Interviewer: An arginine in a loop sits among several other arginines and an exposed leucine on our target, a restriction endonuclease type IV Mrr domain-containing protein from Chloroflexota.

The target sequence is: MPSTRELCQLARQAGYEVIGEQQIRTNRWLLTLRDAEHAELLVLVQARRLVVAADVQDLAELVQLRRASRGILLVYGGTFSPAAQRTLAELPGAPLQLCGALPPAAPPAPDERIKVVAPHPIG

The starting minibinder, 94 residues long, is: MPSYSDREVRRIARSFWRIIKASGFERVLKIMERIADKHGFSPEAKEAAKNVRKAVKEGREDAVLAILLAVRDDDEVMDQLEALKEELEEELSQ

Modelled complex:
Amino acid sequence: MPSTRELCQLARQAGYEVIGEQQIRTNRWLLTLRDAEHAELLVLVQARRLVVAADVQDLAELVQLRRASRGILLVYGGTFSPAAQRTLAELPGAPLQLCGALPPAAPPAPDERIKVVAPHPIG
Amino acid sequence: MPSYSDREVRRIARSFWRIIKASGFERVLKIMERIADKHGFSPEAKEAAKNVRKAVKEGREDAVLAILLAVRDDDEVMDQLEALKEELEEELSQ
């Protein structure tokens, strides 16, 4: 089980500025981050074996309520259910992403032509 | 100490009531047992799931909510029950 401090460190290591953090439950956090383009995004962290459709809906509501530029639903130590993936697909205009790891805040510099392609969660 | 909100607990309870009541109780039992085994439910989560199905079979909607409220502060149990609800909905709604 990660700590809030560890999650913030992971976000900084990925290149984000951490603007805020809130632990909602023992296994659920909301991070407010700023990316390399200075856009604010929400990261809802779920440390559970199965991330469900309701988690996607919760993030969608938070992004809308907080007027964030986008949202990331981050699973820690688990997977996304088929229903969660379908729920995201049914929100095609929503700026949401399902991830197993935080994507870099900015892509690597011009040497990206040698970029290692990693599996990317849908969204 | 943070826990599932009243809104979350009521949503889960209503979903269990609706889908189990609309389906065959023996079919639901077999599916719930398989899902519980697949995810390695704790004894507490297995007991809660059994009691939820029994409450629906007996037509006691208020008992479904009471069962979930009794375990609401156990995040592992609540996470397992929410996963159960979603996978049950997926299998029975198709």
């Amino acid at each position: 089980m990660p700590s809030t401090r560890e999650l913030c460190q992971l976000a900084r290591q990925a290149g984000y500025e951490v603007i805020g953090e809130q632990q909602i439950r023992t296994n659920r956090w909301l991070l407010t981050l700023r990316d390399a383009e200075h856009a604010e995004l929400l990261v809802l962290v779920q440390a559970r074996r199965l991330v469900v459709a309701a988690d996607v809906q919760d993030l969608a509501e938070l992004v809308q309520l907080r007027r964030a530029s986008r949202g990331i639903l981050l699973v820690y130590g688990g997977t996304f259910s088929p229903a969660a993936q379908r729920t995201l697909a049914e929100l095609p205009g929503a700026p949401l992403q399902l991830c197993g790891a935080l994507p870099p805040a900015a892509p690597p510099a011009p040497d990206e032509r040698i970029k290692v392609v990693a599996p990317h969660p849908i969204g | 100490m943070p826990s599932y909100s009243d809104r979350e607990v009521r949503r889960i309870a209503r979903s269990f009531w609706r889908i189990i009541k609309a389906s065959g109780f023996e079919r639901v039992l077999k599916i719930m047992e398989r899902i519980a085994d697949k995810h390695g439910f704790s004894p507490e989560a297995k007991e809660a799931a059994k009691n939820v199905r029994k409450a629906v079979k007996e037509g006691r909607e208020d008992a479904v909510l009471a069962i979930l409220l009794a375990v609401r502060d156990d995040d592992e149990v609540m996470d397992q029950l929410e996963a159960l609800k979603e996978e049950l909905e997926e299998e029975l709604s198709q």

How do they meet?

Designer: That arginine, the target's R48, pairs with D79 and E82 on the binder's fifth helix, while the binder's N-terminal loop and first helix reach the target's R25. All structures and outcomes here come from computation, not experiment. Each candidate is compared with the parent, the best design so far.

Interviewer: Binder D79 forms that salt bridge and a hydrogen bond to target N27. Does D79N retain, exceed or fall short of the parent's predicted binding?

Designer: It is predicted to fall short. The asparagine rests against target R48 and bonds to the backbone of L50. Losing the charge probably matters, even though binder D75 picks up a salt bridge to R48.

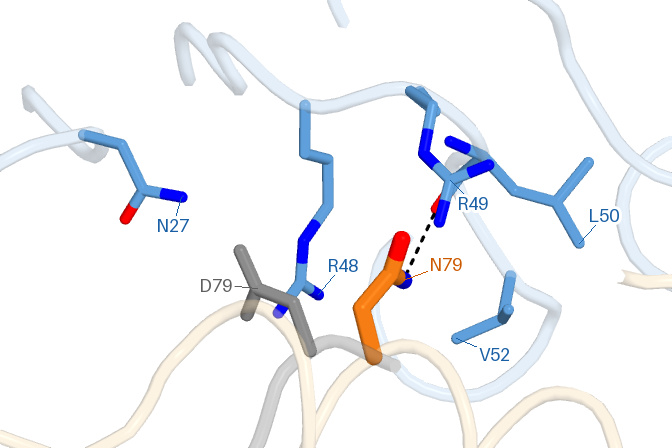
D79N near target N27, R48 and L50, with the old side chain gray, the new one orange and target residues blue. Here and below, any dashes link polar atoms that lie close in one sampled model; the text follows the consensus of the predictions, so the two can differ.

Interviewer: Binder E82 pairs with target R48, touches V52 and lies near the like-charged D55. What happens with E82R?

Designer: Predicted binding drops sharply, and no reliable pose emerges. Placing a positive charge beside the target's R48 likely outweighs any attraction to D55.

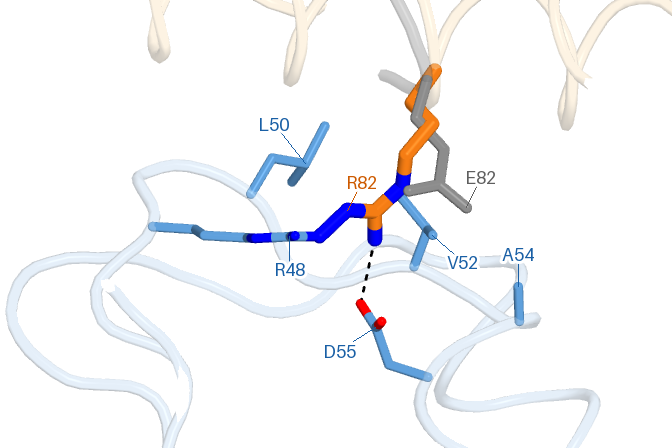
E82R with target R48, V52 and D55.

Interviewer: Binder Y4 lies against target R25 and hydrogen-bonds to R48. Is modelled binding preserved with Y4D?

Designer: No, it is predicted to weaken. The aspartate finds no lasting partner, and binder P2, R7 and E8 lose contacts too. The ring may help seat this end of the binder.

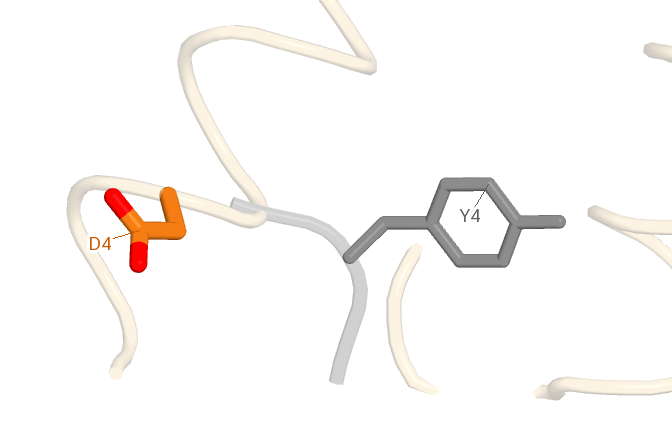
Y4D, with the old binder laid onto the new pose and no target residue close enough to draw.

Interviewer: Binder A83 touches target L50. Is A83I expected to gain or lose affinity?

Designer: It is expected to gain. Isoleucine reaches both L50 and R48 on the target, plausibly burying more nonpolar surface against the leucine and the arginine's hydrocarbon stem. This candidate becomes the parent.

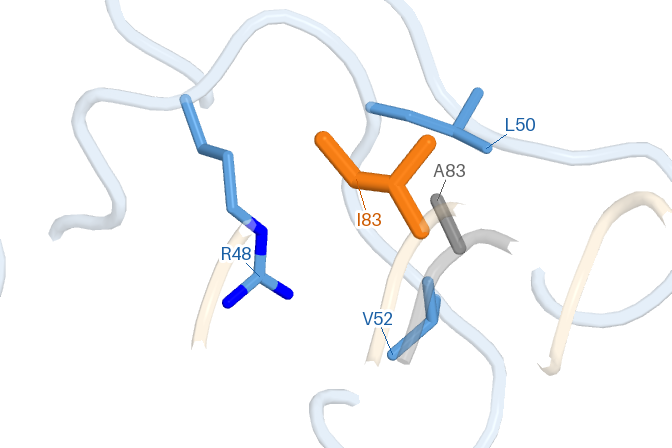
A83I with target R48, L50 and V52.

Interviewer: Back to binder E82, which contacts target R48 and V52. How does E82L compare with the parent?

Designer: Its computed binding falls short. Leucine keeps the contact with V52 but cannot form the salt bridge, suggesting that packing alone does not replace the charge.

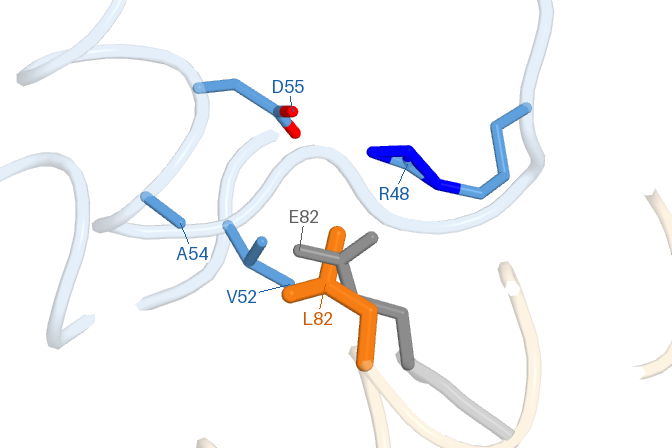
E82L with target R48, V52 and D55.

Interviewer: Binder D75 touches target R25 and hydrogen-bonds to T26, while binder D79 holds target N27 and R48. What do D75P and D79N do together?

Designer: Predicted binding decreases greatly, with no dependable pose. D79N is already unfavorable alone, and proline cannot make aspartate's hydrogen bonds, but its own effect is not isolated.

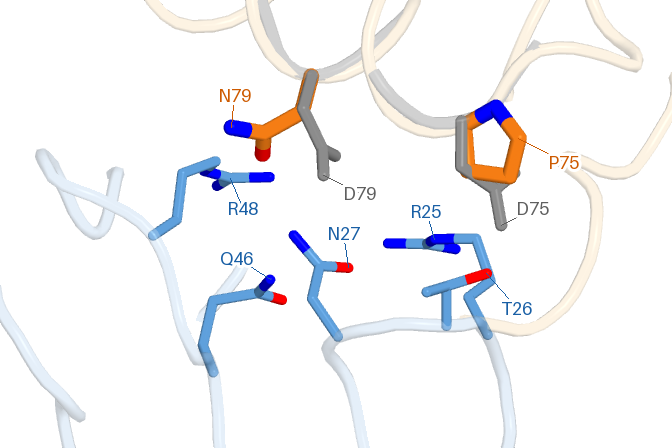
D75P and D79N laid onto the earlier design's pose, near target R25, T26, N27 and R48.

Interviewer: Binder E87 leans on target L50. Does E87D preserve computed binding?

Designer: No, it is predicted to be much weaker. Aspartate only grazes L50. Since the charge is unchanged, its shorter reach or poorer helix propensity may be responsible, though that contact hardly explains so large a loss.

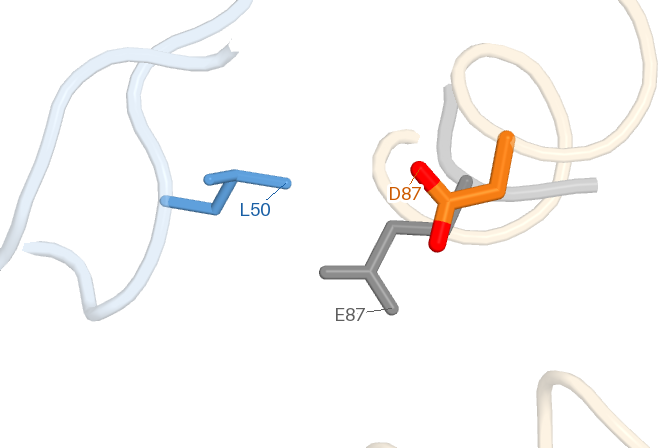
E87D beside target L50.

Interviewer: Is E82Q predicted to gain or lose affinity, given the glutamate's contacts with target R48 and V52?

Designer: It is expected to lose a great deal. Glutamine makes no salt bridge and just brushes V52. It is nearly the same size as glutamate, which points to charge as the important feature.

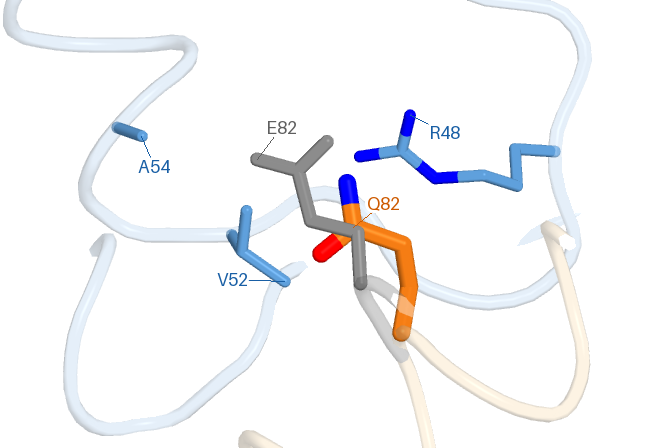
E82Q with target R48, V52 and A54.

Interviewer: Binder R11 skims target A54 and D58, and binder D75 contacts target R25 and T26. Does R11Q with D75N match, exceed or trail the parent?

Designer: It trails far behind in predicted binding. Q11 has no stable contact. N75 keeps R25 and a hydrogen bond to T26 but loses the bond to its backbone, and binder R7 loses its salt bridge to target E61. Either mutation could be responsible.

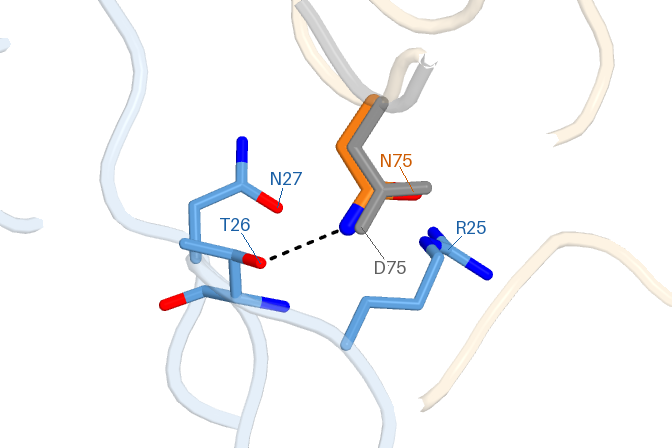
D75N with target R25, T26 and N27.

Interviewer: Binder E86 nestles against target L50, V52 and S81, hydrogen-bonding to S81 and the A53 backbone. What happens with E86Y?

Designer: Modelled binding falls steeply, and the pose becomes uncertain. A bulky ring probably cannot fit where the carboxylate makes those bonds.

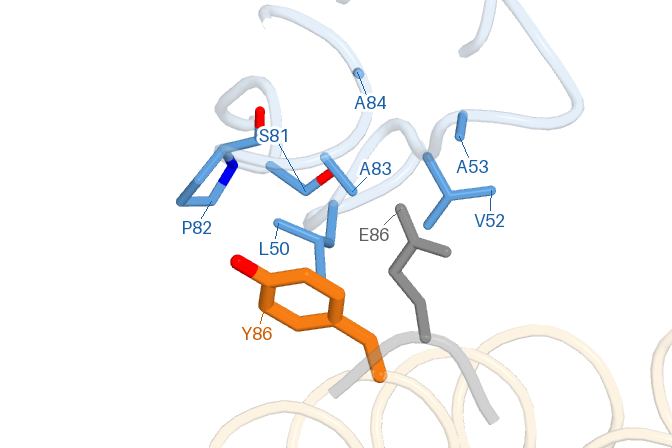
E86Y among target L50, V52, A53 and S81.

Interviewer: Binder E90 touches target P82 and forms a salt bridge with target R86. Is modelled binding preserved with E90Y?

Designer: No, it is predicted to be greatly reduced. Tyrosine contacts only P82, apparently giving up the salt bridge without enough new packing in return.

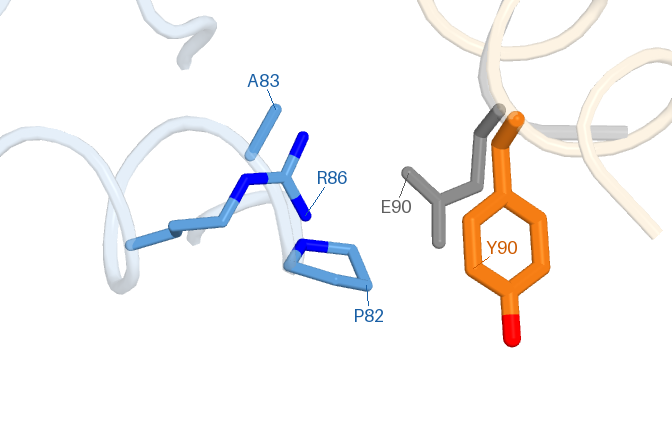
E90Y with target P82, A83 and R86.

Interviewer: Binder D79 spans target N27 and R48. Does predicted affinity rise or fall with D79E?

Designer: It is expected to fall severely, and the binder cannot be placed with confidence. Together with D79N, this suggests that the position needs both the charge and the short reach of aspartate.

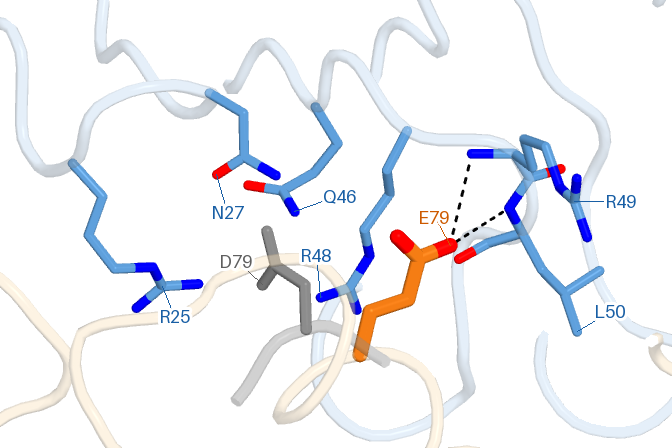
D79E with target R25, N27 and R48.

Interviewer: In the current parent, binder Y4 contacts only target R25. Where does Y4F stand against it?

Designer: It far exceeds the parent in predicted binding and is carried forward. Phenylalanine still lies against R25, and binder R11 settles onto target A54. Keeping the ring while shedding a hydroxyl with no target partner may make burial easier, although the contacts change little for such a gain.

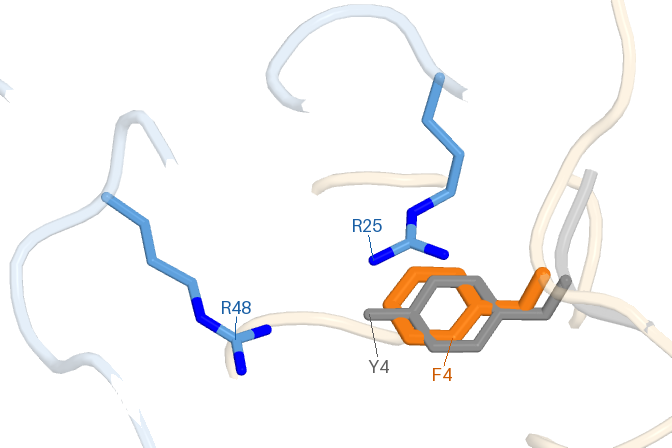
Y4F with target R25 and R48.

Interviewer: Binder R11 now touches target A54 and pairs with D58, while binder E90 meets target P82 and R86. What follows from R11Y with E90L?

Designer: A large decrease in computed binding, without a trustworthy pose. Each mutation removes a salt bridge, a plausible cause, but their effects cannot be separated.

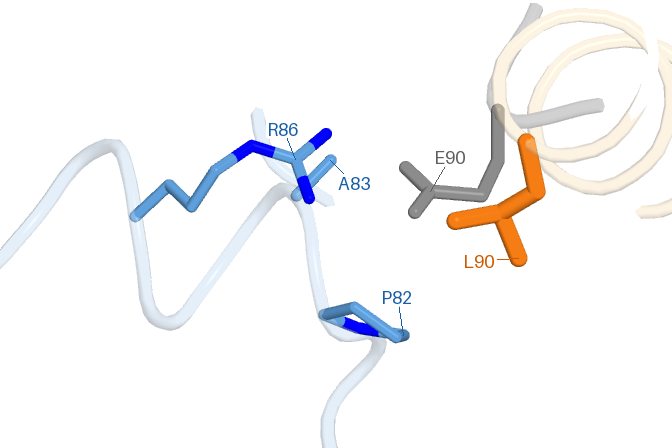
E90L with target P82, A83 and R86.

Interviewer: Binder D75 hydrogen-bonds to target T26, and E90 has the same partners as before. Is computed binding preserved with D75N and E90W?

Designer: Preserved and improved, by prediction, so both mutations enter the parent. Tryptophan spreads across target P82, A83 and R86. Binder N75 only grazes target R25 and T26, while binder M1 gains contact with T26. The broad indole may repay the lost salt bridge where tyrosine does not, but neither mutation can be credited alone.

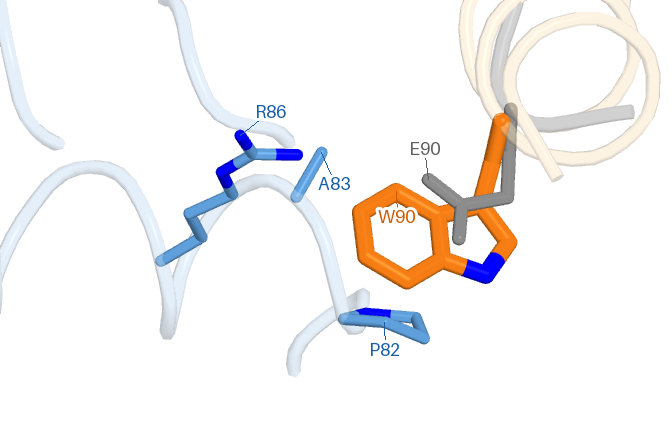
E90W with target P82, A83 and R86.

Interviewer: Binder E86 still contacts target L50, V52, A53 and S81. Is E86D expected to gain or lose affinity?

Designer: Probably neither; predicted affinity holds, and the parent keeps E86. Aspartate loses some packing but retains V52 and the hydrogen bonds to S81 and the A53 backbone, so those bonds seem to matter more than length.

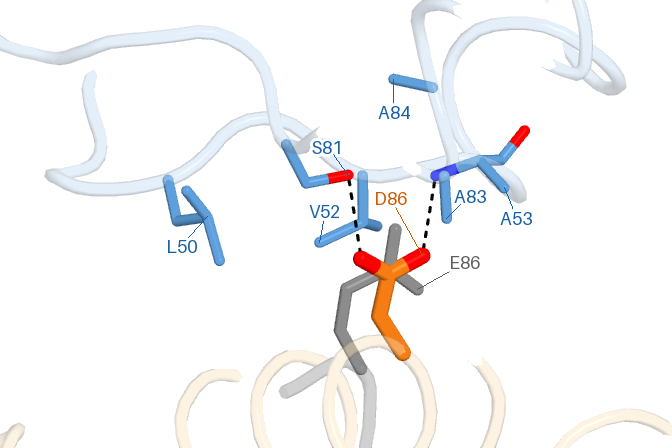
E86D among target L50, V52, A53 and S81.

Interviewer: Binder R11 meets target A54 and D58, and binder I83 meets target R48 and L50. Does R11Y with I83M retain, exceed or fall short of the parent's modelled binding?

Designer: It is predicted to fall far short, with no settled pose. Losing the salt bridge, exchanging a branched side chain for a flexible one, or both could explain it.

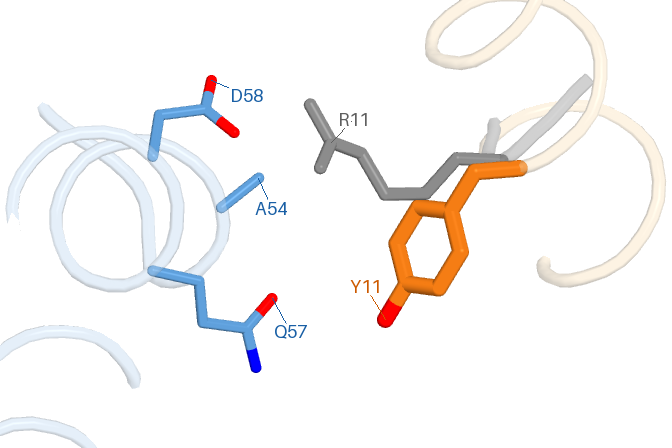
R11Y laid onto the earlier design's pose, near target A54, Q57 and D58.

Interviewer: Which design comes out best overall?

Designer: The one carrying Y4F, D75N, A83I and E90W. It has a confidently modelled interface and is predicted to bind far better than the start.

Its sequence is: MPSFSDREVRRIARSFWRIIKASGFERVLKIMERIADKHGFSPEAKEAAKNVRKAVKEGREDAVLAILLAVRDDNEVMDQLEILKEELEWELSQ

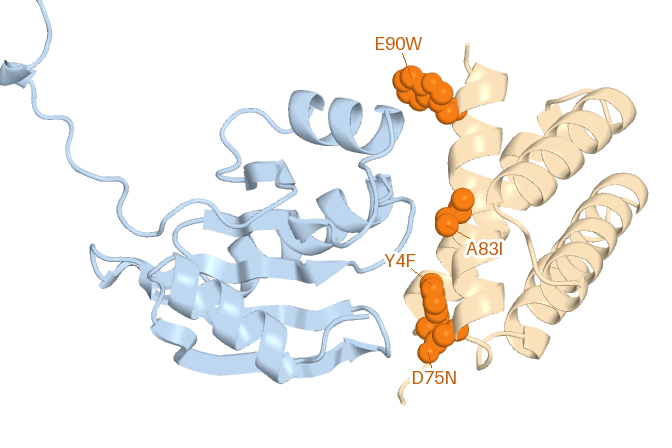
The final complex, with the target pale blue, the binder pale orange and side chains that differ from the start as orange spheres.

Interviewer: What does this target want from a binder?

Designer: The predictions favor precisely placed acids with nonpolar packing around them. On the binder's fifth helix, that means aspartate at 79 and glutamate at 82 for target R48, and either acid at 86 for target S81 and the A53 backbone. Isoleucine at 83 and glutamate at 87 cover target L50.

At the edges, they favor phenylalanine at binder position 4 against target R25. Tryptophan at 90 over target P82, A83 and R86, and arginine at 11 facing target D58, also look useful, though that evidence comes from paired mutations. They disfavor removing the charge at 79 or 82, lengthening 79, shortening 87, replacing the ring at 4 with aspartate, and putting tyrosine at 86 or 90.